Substitutions in a minibinder against an Arc-like DNA binding domain-containing protein

The starting design was a helical minibinder of 92 residues, modeled against an Arc-like DNA binding domain-containing protein from Nocardiopsaceae. Its third and fourth helices lay along the target's helical C-terminal region. All structures and outcomes were computed rather than measured, so every effect on binding is a prediction.

Target sequence: MSATQRSVNLRLGTDTHERLKAAAEEDGNSVNTEISNAVTDFLERRQTQRGMARVKETMARDSSLLARLAE

Starting binder sequence: LSYEEVLEQIDRLSQAVENGEVDGPEGVEELIELIEEAAAATKNKTKAAMLLKIAAEARAQYDKAKARGRSKEKFKEVFPIFYRYIVILNKA

The two are predicted to dock like this:
């Protein structure tokens, strides 16, 4: 478990804040925990999408090499 | 095994192939199996789908090379191509 945490100040619209509080309540989490989980999920999805894009690009660039290996 | 443990096994396999402890054909076959295991171990369905696509392409190359009687050195050339895709996928 990380020994270090950093604070981040956020300004949220009233509607977003209310929806966040409701979601946290439904999930049994504090608002802080709910935000932390959401950001972690976002970063994981972002990393996955970027990794997939790079792999697809690299496989496409390798297509002639792979075709020649198959010969 | 956890996803991270499977990735560690892939890294160790890469070293074993490079060091000559595992020959090319065996290395490619083991890589395919480990990629499939990683796809089964991750909860990220999008990543799992990409891993299975990489494994399928590697298996196609392995099968073609085996059918054509390619040398062990050819398989050793194939291995790092697919290993690199795994590295890229997990380092983005």
């Amino acid at each position: 478990m990380s020994a270090t945490q950093r604070s981040v100040n956020l300004r949220l619209g009233t509607d977003t804040h209310e929806r966040l509080k409701a979601a946290a309540e439904e999930d049994g989490n504090s608002v802080n925990t709910e935000i932390s989980n959401a950001v972690t999920d976002f970063l994981e999805r972002r990393q996955t999408q970027r990794g997939m894009a790079r792999v697809k690009e690299t496989m496409a660039r390798d297509s002639s090499l792979l075709a020649r290996l198959a010969e | 095994l956890s996803y991270e443990e499977v990735l560690e096994q892939i890294d160790r396999l890469s070293q074993a192939v490079e060091n000559g402890e595992v020959d090319g054909p065996e290395g490619v076959e083991e890589l395919i199996e480990l990629i499939e295991e990683a796809a089964a171990a991750t909860k990220n369905k999008t990543k799992a789908a990409m891993l299975l696509k990489i494994a399928a392409e590697a298996r196609a190359q392995y099968d073609k090379a085996k059918a054509r009687g390619r040398s062990k050195e050819k398989f050793k050339e194939v291995f790092p191509i697919f290993y690199r895709y795994i590295v890229i996928l997990n380092k983005a």

On binder helix 4, Leu89, Ile88, Tyr85, Phe82, Ile81 and Val78 followed a largely nonpolar target surface running from Gly51 to Leu69. Helix 3 lay alongside, while binder Asn44 and Arg70 reached target Thr48 and Glu71, respectively, at opposite ends of the site. Each variant was built on, and compared with, the best design so far, termed the template.

R12E+T46Q increased predicted affinity. At the start of binder helix 3, Thr46 had rested against target Thr48 and Met52; Gln46 kept the methionine contact and hydrogen-bonded to target Gln49. Binder position 12, in helix 1, had no lasting target contact as either residue. The longer polar reach of glutamine is a plausible cause, although the substitutions were not separated. Both entered the template.

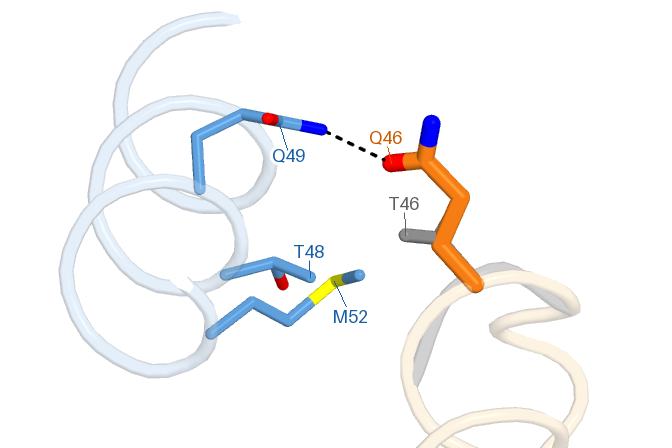
T46Q beside target Thr48, Gln49 and Met52, with the old side chain in gray, the new one in orange and target residues in blue. Dashes in these pictures mark polar contacts in a single prediction; a bond that most other predictions lack is treated as absent in the text.

L89I caused a large decrease in predicted affinity. Leu89, in binder helix 4, had fitted against target Gly51, Met52 and Val55, with a backbone hydrogen bond to target Gln47. The variant could not be placed reliably on the target. Since isoleucine is similarly nonpolar, its branching close to the backbone may have been a poor fit for this surface.

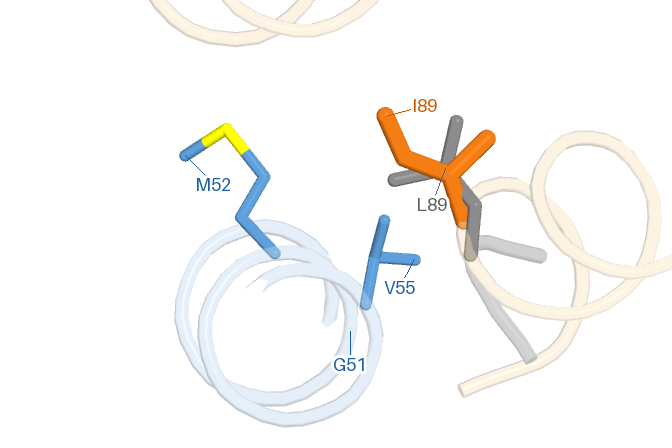
L89I with target Gly51, Met52 and Val55.

With Y85S, predicted affinity decreased sharply. Tyr85, in binder helix 4, had spanned target Val55, Thr58, Met59 and Asp62 and hydrogen-bonded to the aspartate. No dependable binding arrangement emerged for the variant. Serine retains a hydroxyl but presumably could supply neither the ring's broad surface nor its reach.

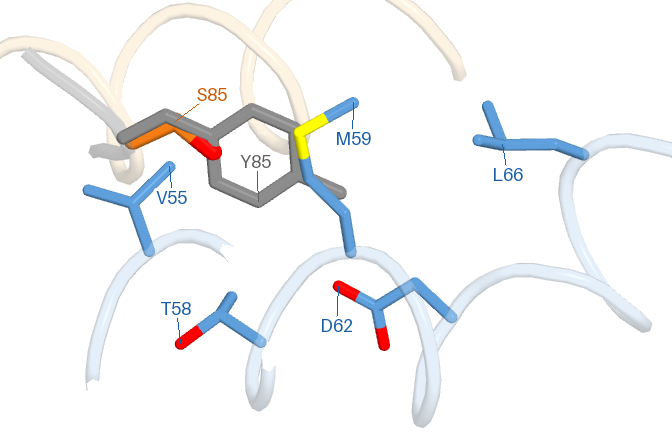
Y85S with target Val55, Thr58, Met59, Asp62 and Leu66.

I81L+R84S left predicted affinity about the same. In binder helix 4, Leu81 covered target Leu65 and Leu66 as isoleucine had, and Ser84 gave up only a glancing contact with target Thr58. Some contacts shifted elsewhere, including the loss of hydrogen bonds from binder Gln46 and Gln61, without an evident net cost. The template was kept.

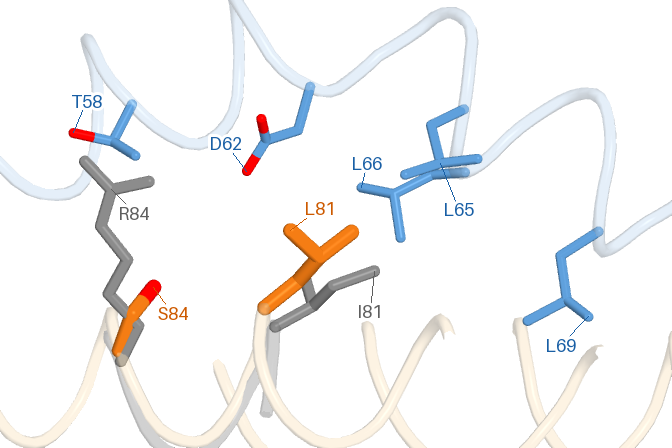
I81L+R84S near target Thr58, Asp62, Leu65 and Leu66.

Predicted affinity decreased with N44H+K47Y. In the binder loop before helix 3, Asn44 had hydrogen-bonded to target Thr48, whereas His44 leaned on target Glu44. In helix 3, Tyr47 retained contact with target Thr48 and added Met52, but lacked the lysine's hydrogen bond to target Gln47. Binder Leu89 also lost its bond to that glutamine. Trading hydrogen bonds for ring contacts seemed unfavorable at this polar end, though neither substitution could be blamed alone.

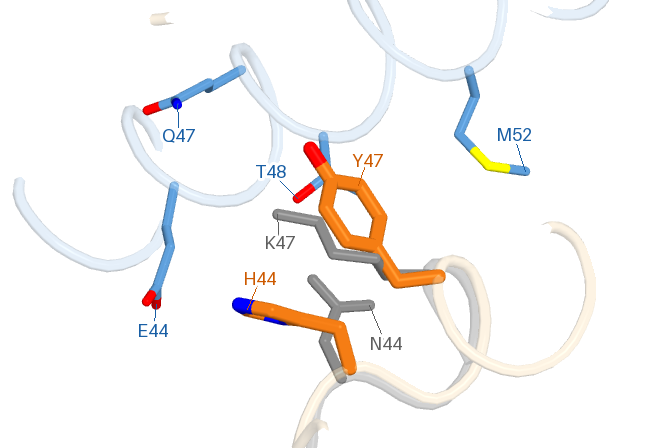
N44H+K47Y with target Glu44, Gln47, Thr48 and Met52.

A65M produced an increase in predicted affinity. Ala65, in binder helix 3, had made no sustained contact, but methionine reached target Ala70. Binder Arg70 also gained contact with that alanine and a hydrogen bond to the backbone of target Leu69, while binder Met50 met target Val55. The flexible nonpolar side chain probably filled unused space, outweighing contacts lost by binder Arg68 and Lys74. A65M was carried forward.

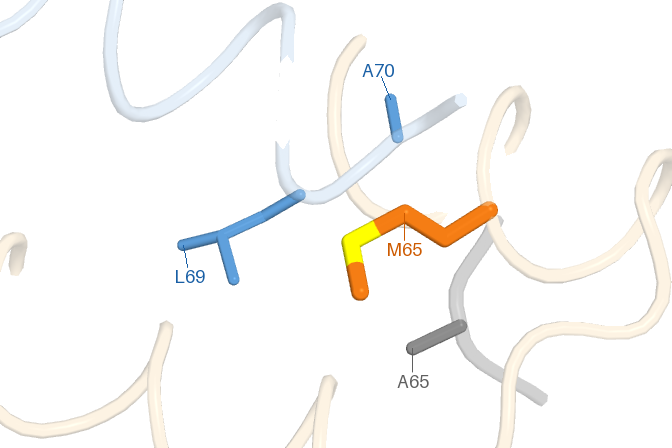
A65M beside target Leu69 and Ala70.

After K74V+N90Q, predicted affinity was essentially unchanged. In binder helix 4, Val74 settled against target Leu69, which lysine had only grazed, and Gln90 lost the asparagine's marginal contact with target Gln47. Binder Glu77 meanwhile lost contact with that same leucine, so packing may simply have been redistributed. Neither substitution was retained.

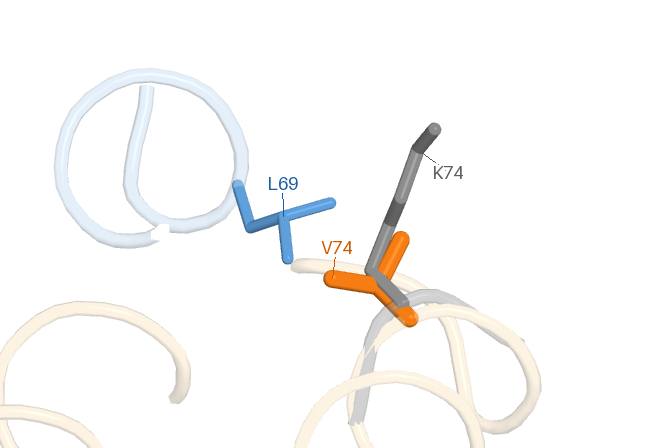
K74V beside target Leu69.

R70L+I81F made little difference to predicted affinity. In the binder loop between helices 3 and 4, Leu70 stayed against target Ala70 and Glu71 but lacked the arginine's hydrogen bonds to the target backbone. Binder Phe81 added target Leu69 to the existing contacts with target Asp62, Leu65 and Leu66. The leucine patch apparently had room for a ring, but the pair was not adopted.

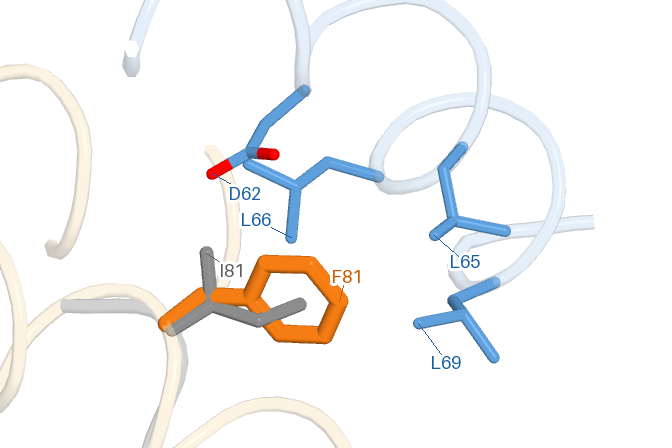
I81F with target Asp62, Leu65, Leu66 and Leu69.

For A49P+R84N, predicted affinity held steady. Binder position 49, in helix 3, stayed out of the interface, and proline showed no net penalty despite its tendency to disrupt helices. In the current template, binder Arg84 formed a salt bridge with target Asp62, whereas Asn84 merely brushed target Thr58. The bridge therefore appeared dispensable. The template did not change.

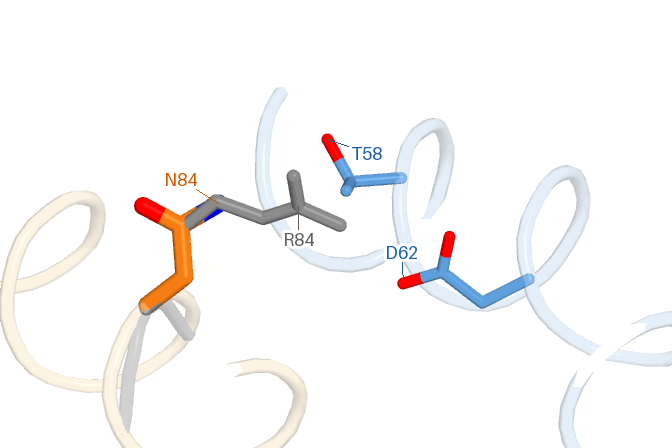
R84N near target Thr58 and Asp62.

R84Y+I88L gave a predicted affinity close to the template's. Binder Tyr84 lost the salt bridge and found no stable replacement contact. One turn along helix 4, Leu88 lay against target Arg54, Val55 and Thr58, just as isoleucine had. This preserved packing may explain the neutral result, and the pair was set aside.

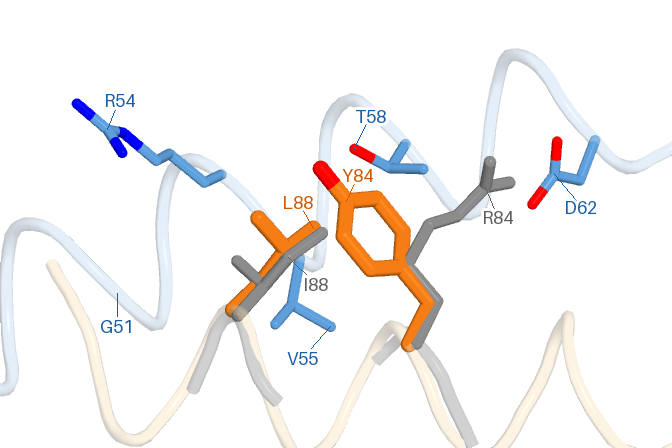
R84Y+I88L with target Arg54, Val55, Thr58 and Asp62.

R70S had no appreciable effect on predicted affinity and was not kept. The binder's loop arginine had hydrogen-bonded to the backbone of target Leu69 and Glu71 and rested on target Ala70 and Glu71. Serine only skimmed the leucine, which binder Lys74 now contacted. Bonds at the target's terminus may have contributed little because water competes well for such groups.

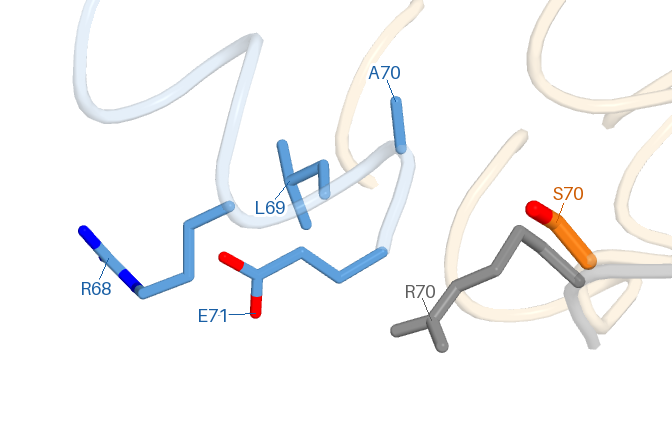
R70S near target Arg68, Leu69, Ala70 and Glu71.

With R68N+I88V, predicted affinity stayed level. In binder helix 3, Asn68 exchanged the arginine's contact with target Glu71 for a hydrogen bond to the backbone of target Ala70. The shorter binder Val88 still met target Arg54 and Val55 but no longer reached Thr58. New hydrogen bonds from binder Asn44 and Lys47 may have offset that loss. The template remained as before.

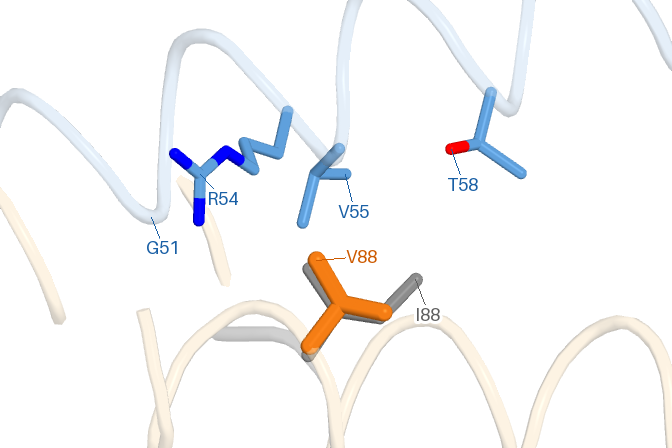
I88V with target Gly51, Arg54, Val55 and Thr58.

L89T decreased predicted affinity. Binder Thr89 retained contact with target Met52 but lost the leucine's contact with target Gly51 and its backbone bond to target Gln47. Binder Asn44 also lost its bond to target Thr48. Threonine and isoleucine both branch at the beta carbon, suggesting that leucine's shape mattered here. The contacts did not explain why isoleucine fared worse.

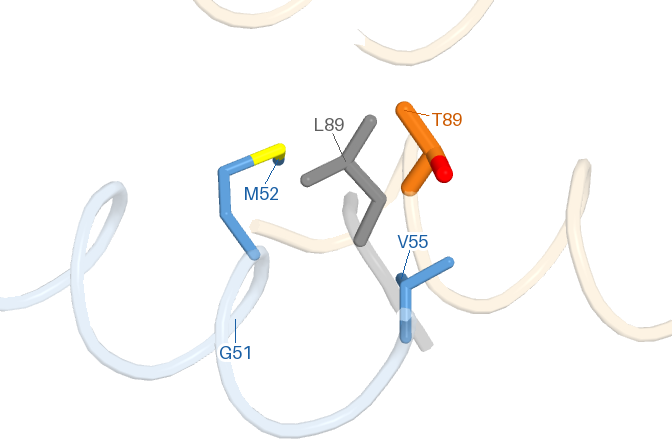
L89T with target Gly51, Met52 and Val55.

R68K was neutral for predicted affinity and was not adopted. Binder Arg68 had lain against target Glu71, whereas lysine made only faint contact with target Ala70 and Glu71. Together with the earlier asparagine variant, this suggested that the end of helix 3 depended little on arginine.

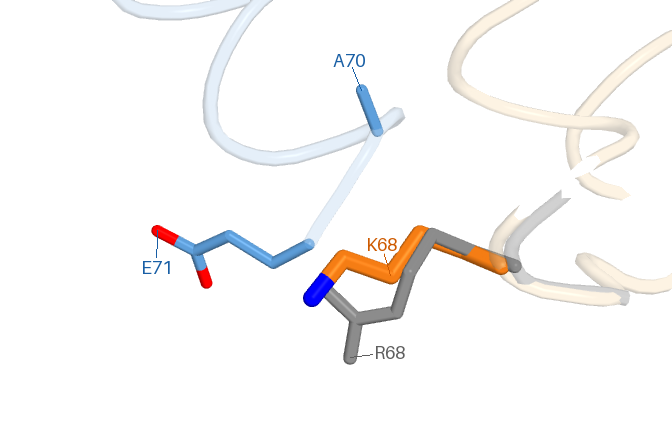
R68K beside target Ala70 and Glu71.

Q61G+N90Q led to a decrease in predicted affinity. Gln61, in binder helix 3, had packed against target Leu66 and hydrogen-bonded to its backbone; glycine managed only a slight contact with target Ala70. Binder Gln90 gained a backbone hydrogen bond to target Gln47. Because N90Q had appeared in a neutral pair, glycine was the likelier cause, perhaps through both lost packing and a less stable helix.

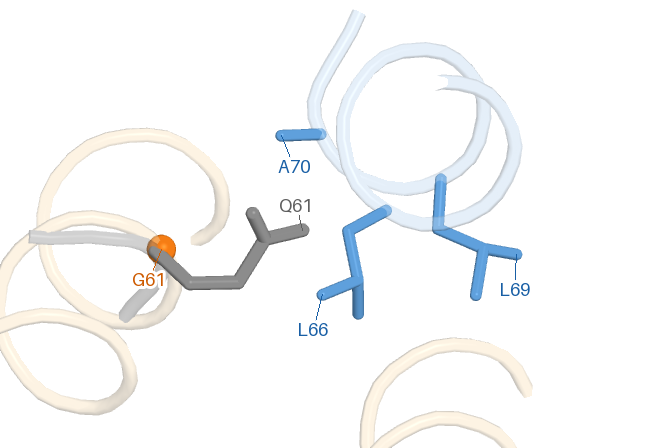
Q61G near target Leu66, Leu69 and Ala70.

Predicted affinity decreased greatly with V78E+R84V. In binder helix 4, Val78 had nestled against target Leu66 and Leu69, and Arg84 had paired with target Asp62. The modeled complex was too uncertain to assign new contacts. Other replacements of Arg84 had been tolerated, so a charged glutamate facing two leucines was the more probable cause, though it was not tested alone.

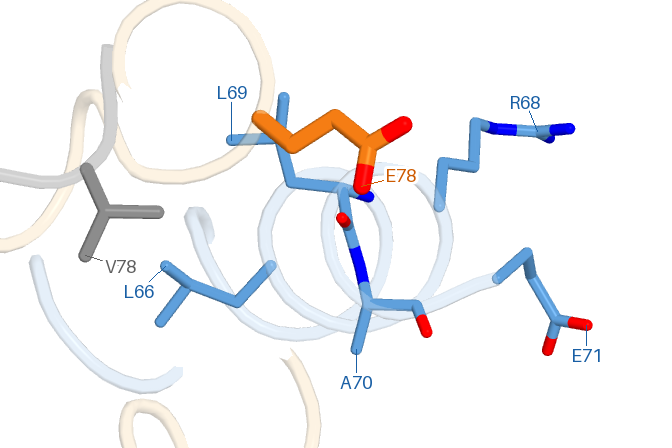
V78E, with the variant laid onto the template's pose, near target Leu66, Leu69 and Ala70.

Q61Y+R84N left predicted affinity roughly where it was. Binder Tyr61 lost the glutamine's hydrogen bond but covered target Leu66 and Ala70, while binder Asn84 again traded the salt bridge for a light touch on target Thr58. Set beside the glycine variant, this suggested that packing at position 61 could stand in for the hydrogen bond. The pair was not carried forward.

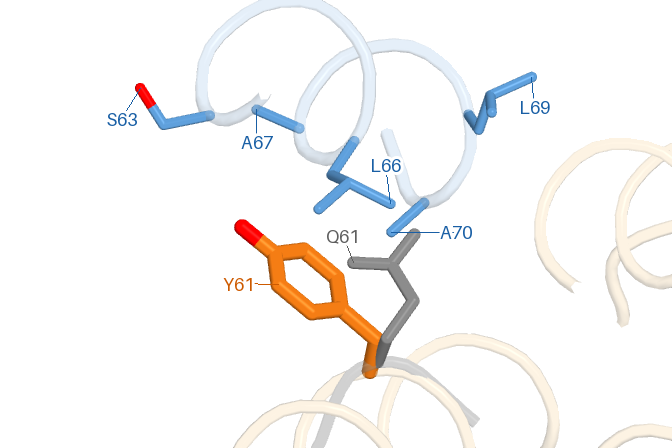
Q61Y with target Ser63, Leu66, Ala67 and Ala70.

With I88L+A92P, predicted affinity increased. Binder Leu88 kept contact with target Arg54 and Thr58, released Val55, and formed a backbone hydrogen bond to the arginine. At the binder's C terminus, Ala92 had rested on target Arg54, whereas Pro92 only grazed it and target Gln47. The backbone of binder Lys91 now hydrogen-bonded to both of those residues, and binder Lys47 bonded to the glutamine. Since I88L had been neutral alongside R84Y, proline may have helped orient the terminal backbone, alone or together with leucine. Both substitutions were kept.

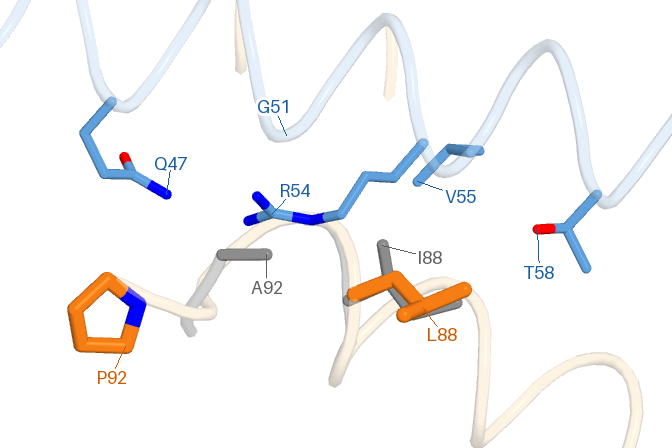
I88L+A92P with target Gln47, Arg54, Val55 and Thr58.

The best design overall carried R12E+T46Q+A65M+I88L+A92P. Its predicted affinity was greatly increased over the starting design, and its interface was modeled with confidence.

Final binder sequence: LSYEEVLEQIDELSQAVENGEVDGPEGVEELIELIEEAAAATKNKQKAAMLLKIAAEARAQYDKMKARGRSKEKFKEVFPIFYRYIVLLNKP

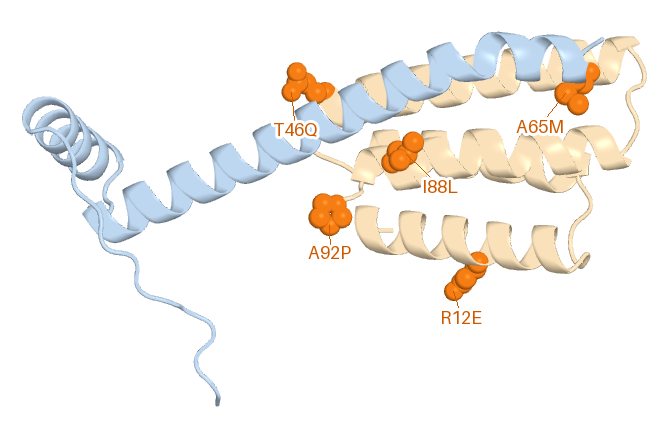
The whole final complex, with the target in pale blue, the binder in pale orange and side chains that differ from the start as orange spheres.

The predictions favored a binder that covers the target's nonpolar stripe of Met52, Val55, Met59, Leu66 and Leu69 with well-fitting side chains. Binder helix 4 appeared to carry the interface, with leucine at 89, a tyrosine at 85 that also bonds to target Asp62, and probably a nonpolar residue such as valine at 78. Binder positions 81 and 88 accepted several hydrophobic shapes. On helix 3, the models favored methionine at 65 and a side chain at 61 large enough to reach target Leu66.

Around target Gln47, Thr48, Gln49 and Arg54, the favored designs offered hydrogen bonds from binder Asn44, Gln46 and Lys47 and from the backbone of a terminus bearing Leu88 and Pro92. Binder positions 68, 70, 74 and 84 were permissive among the residues tried. The predictions argued against beta-branched residues at binder position 89 and a small side chain at 85 and, on the less direct evidence of paired substitutions, against a negative charge at 78, glycine at 61, and rings at 44 and 47 together.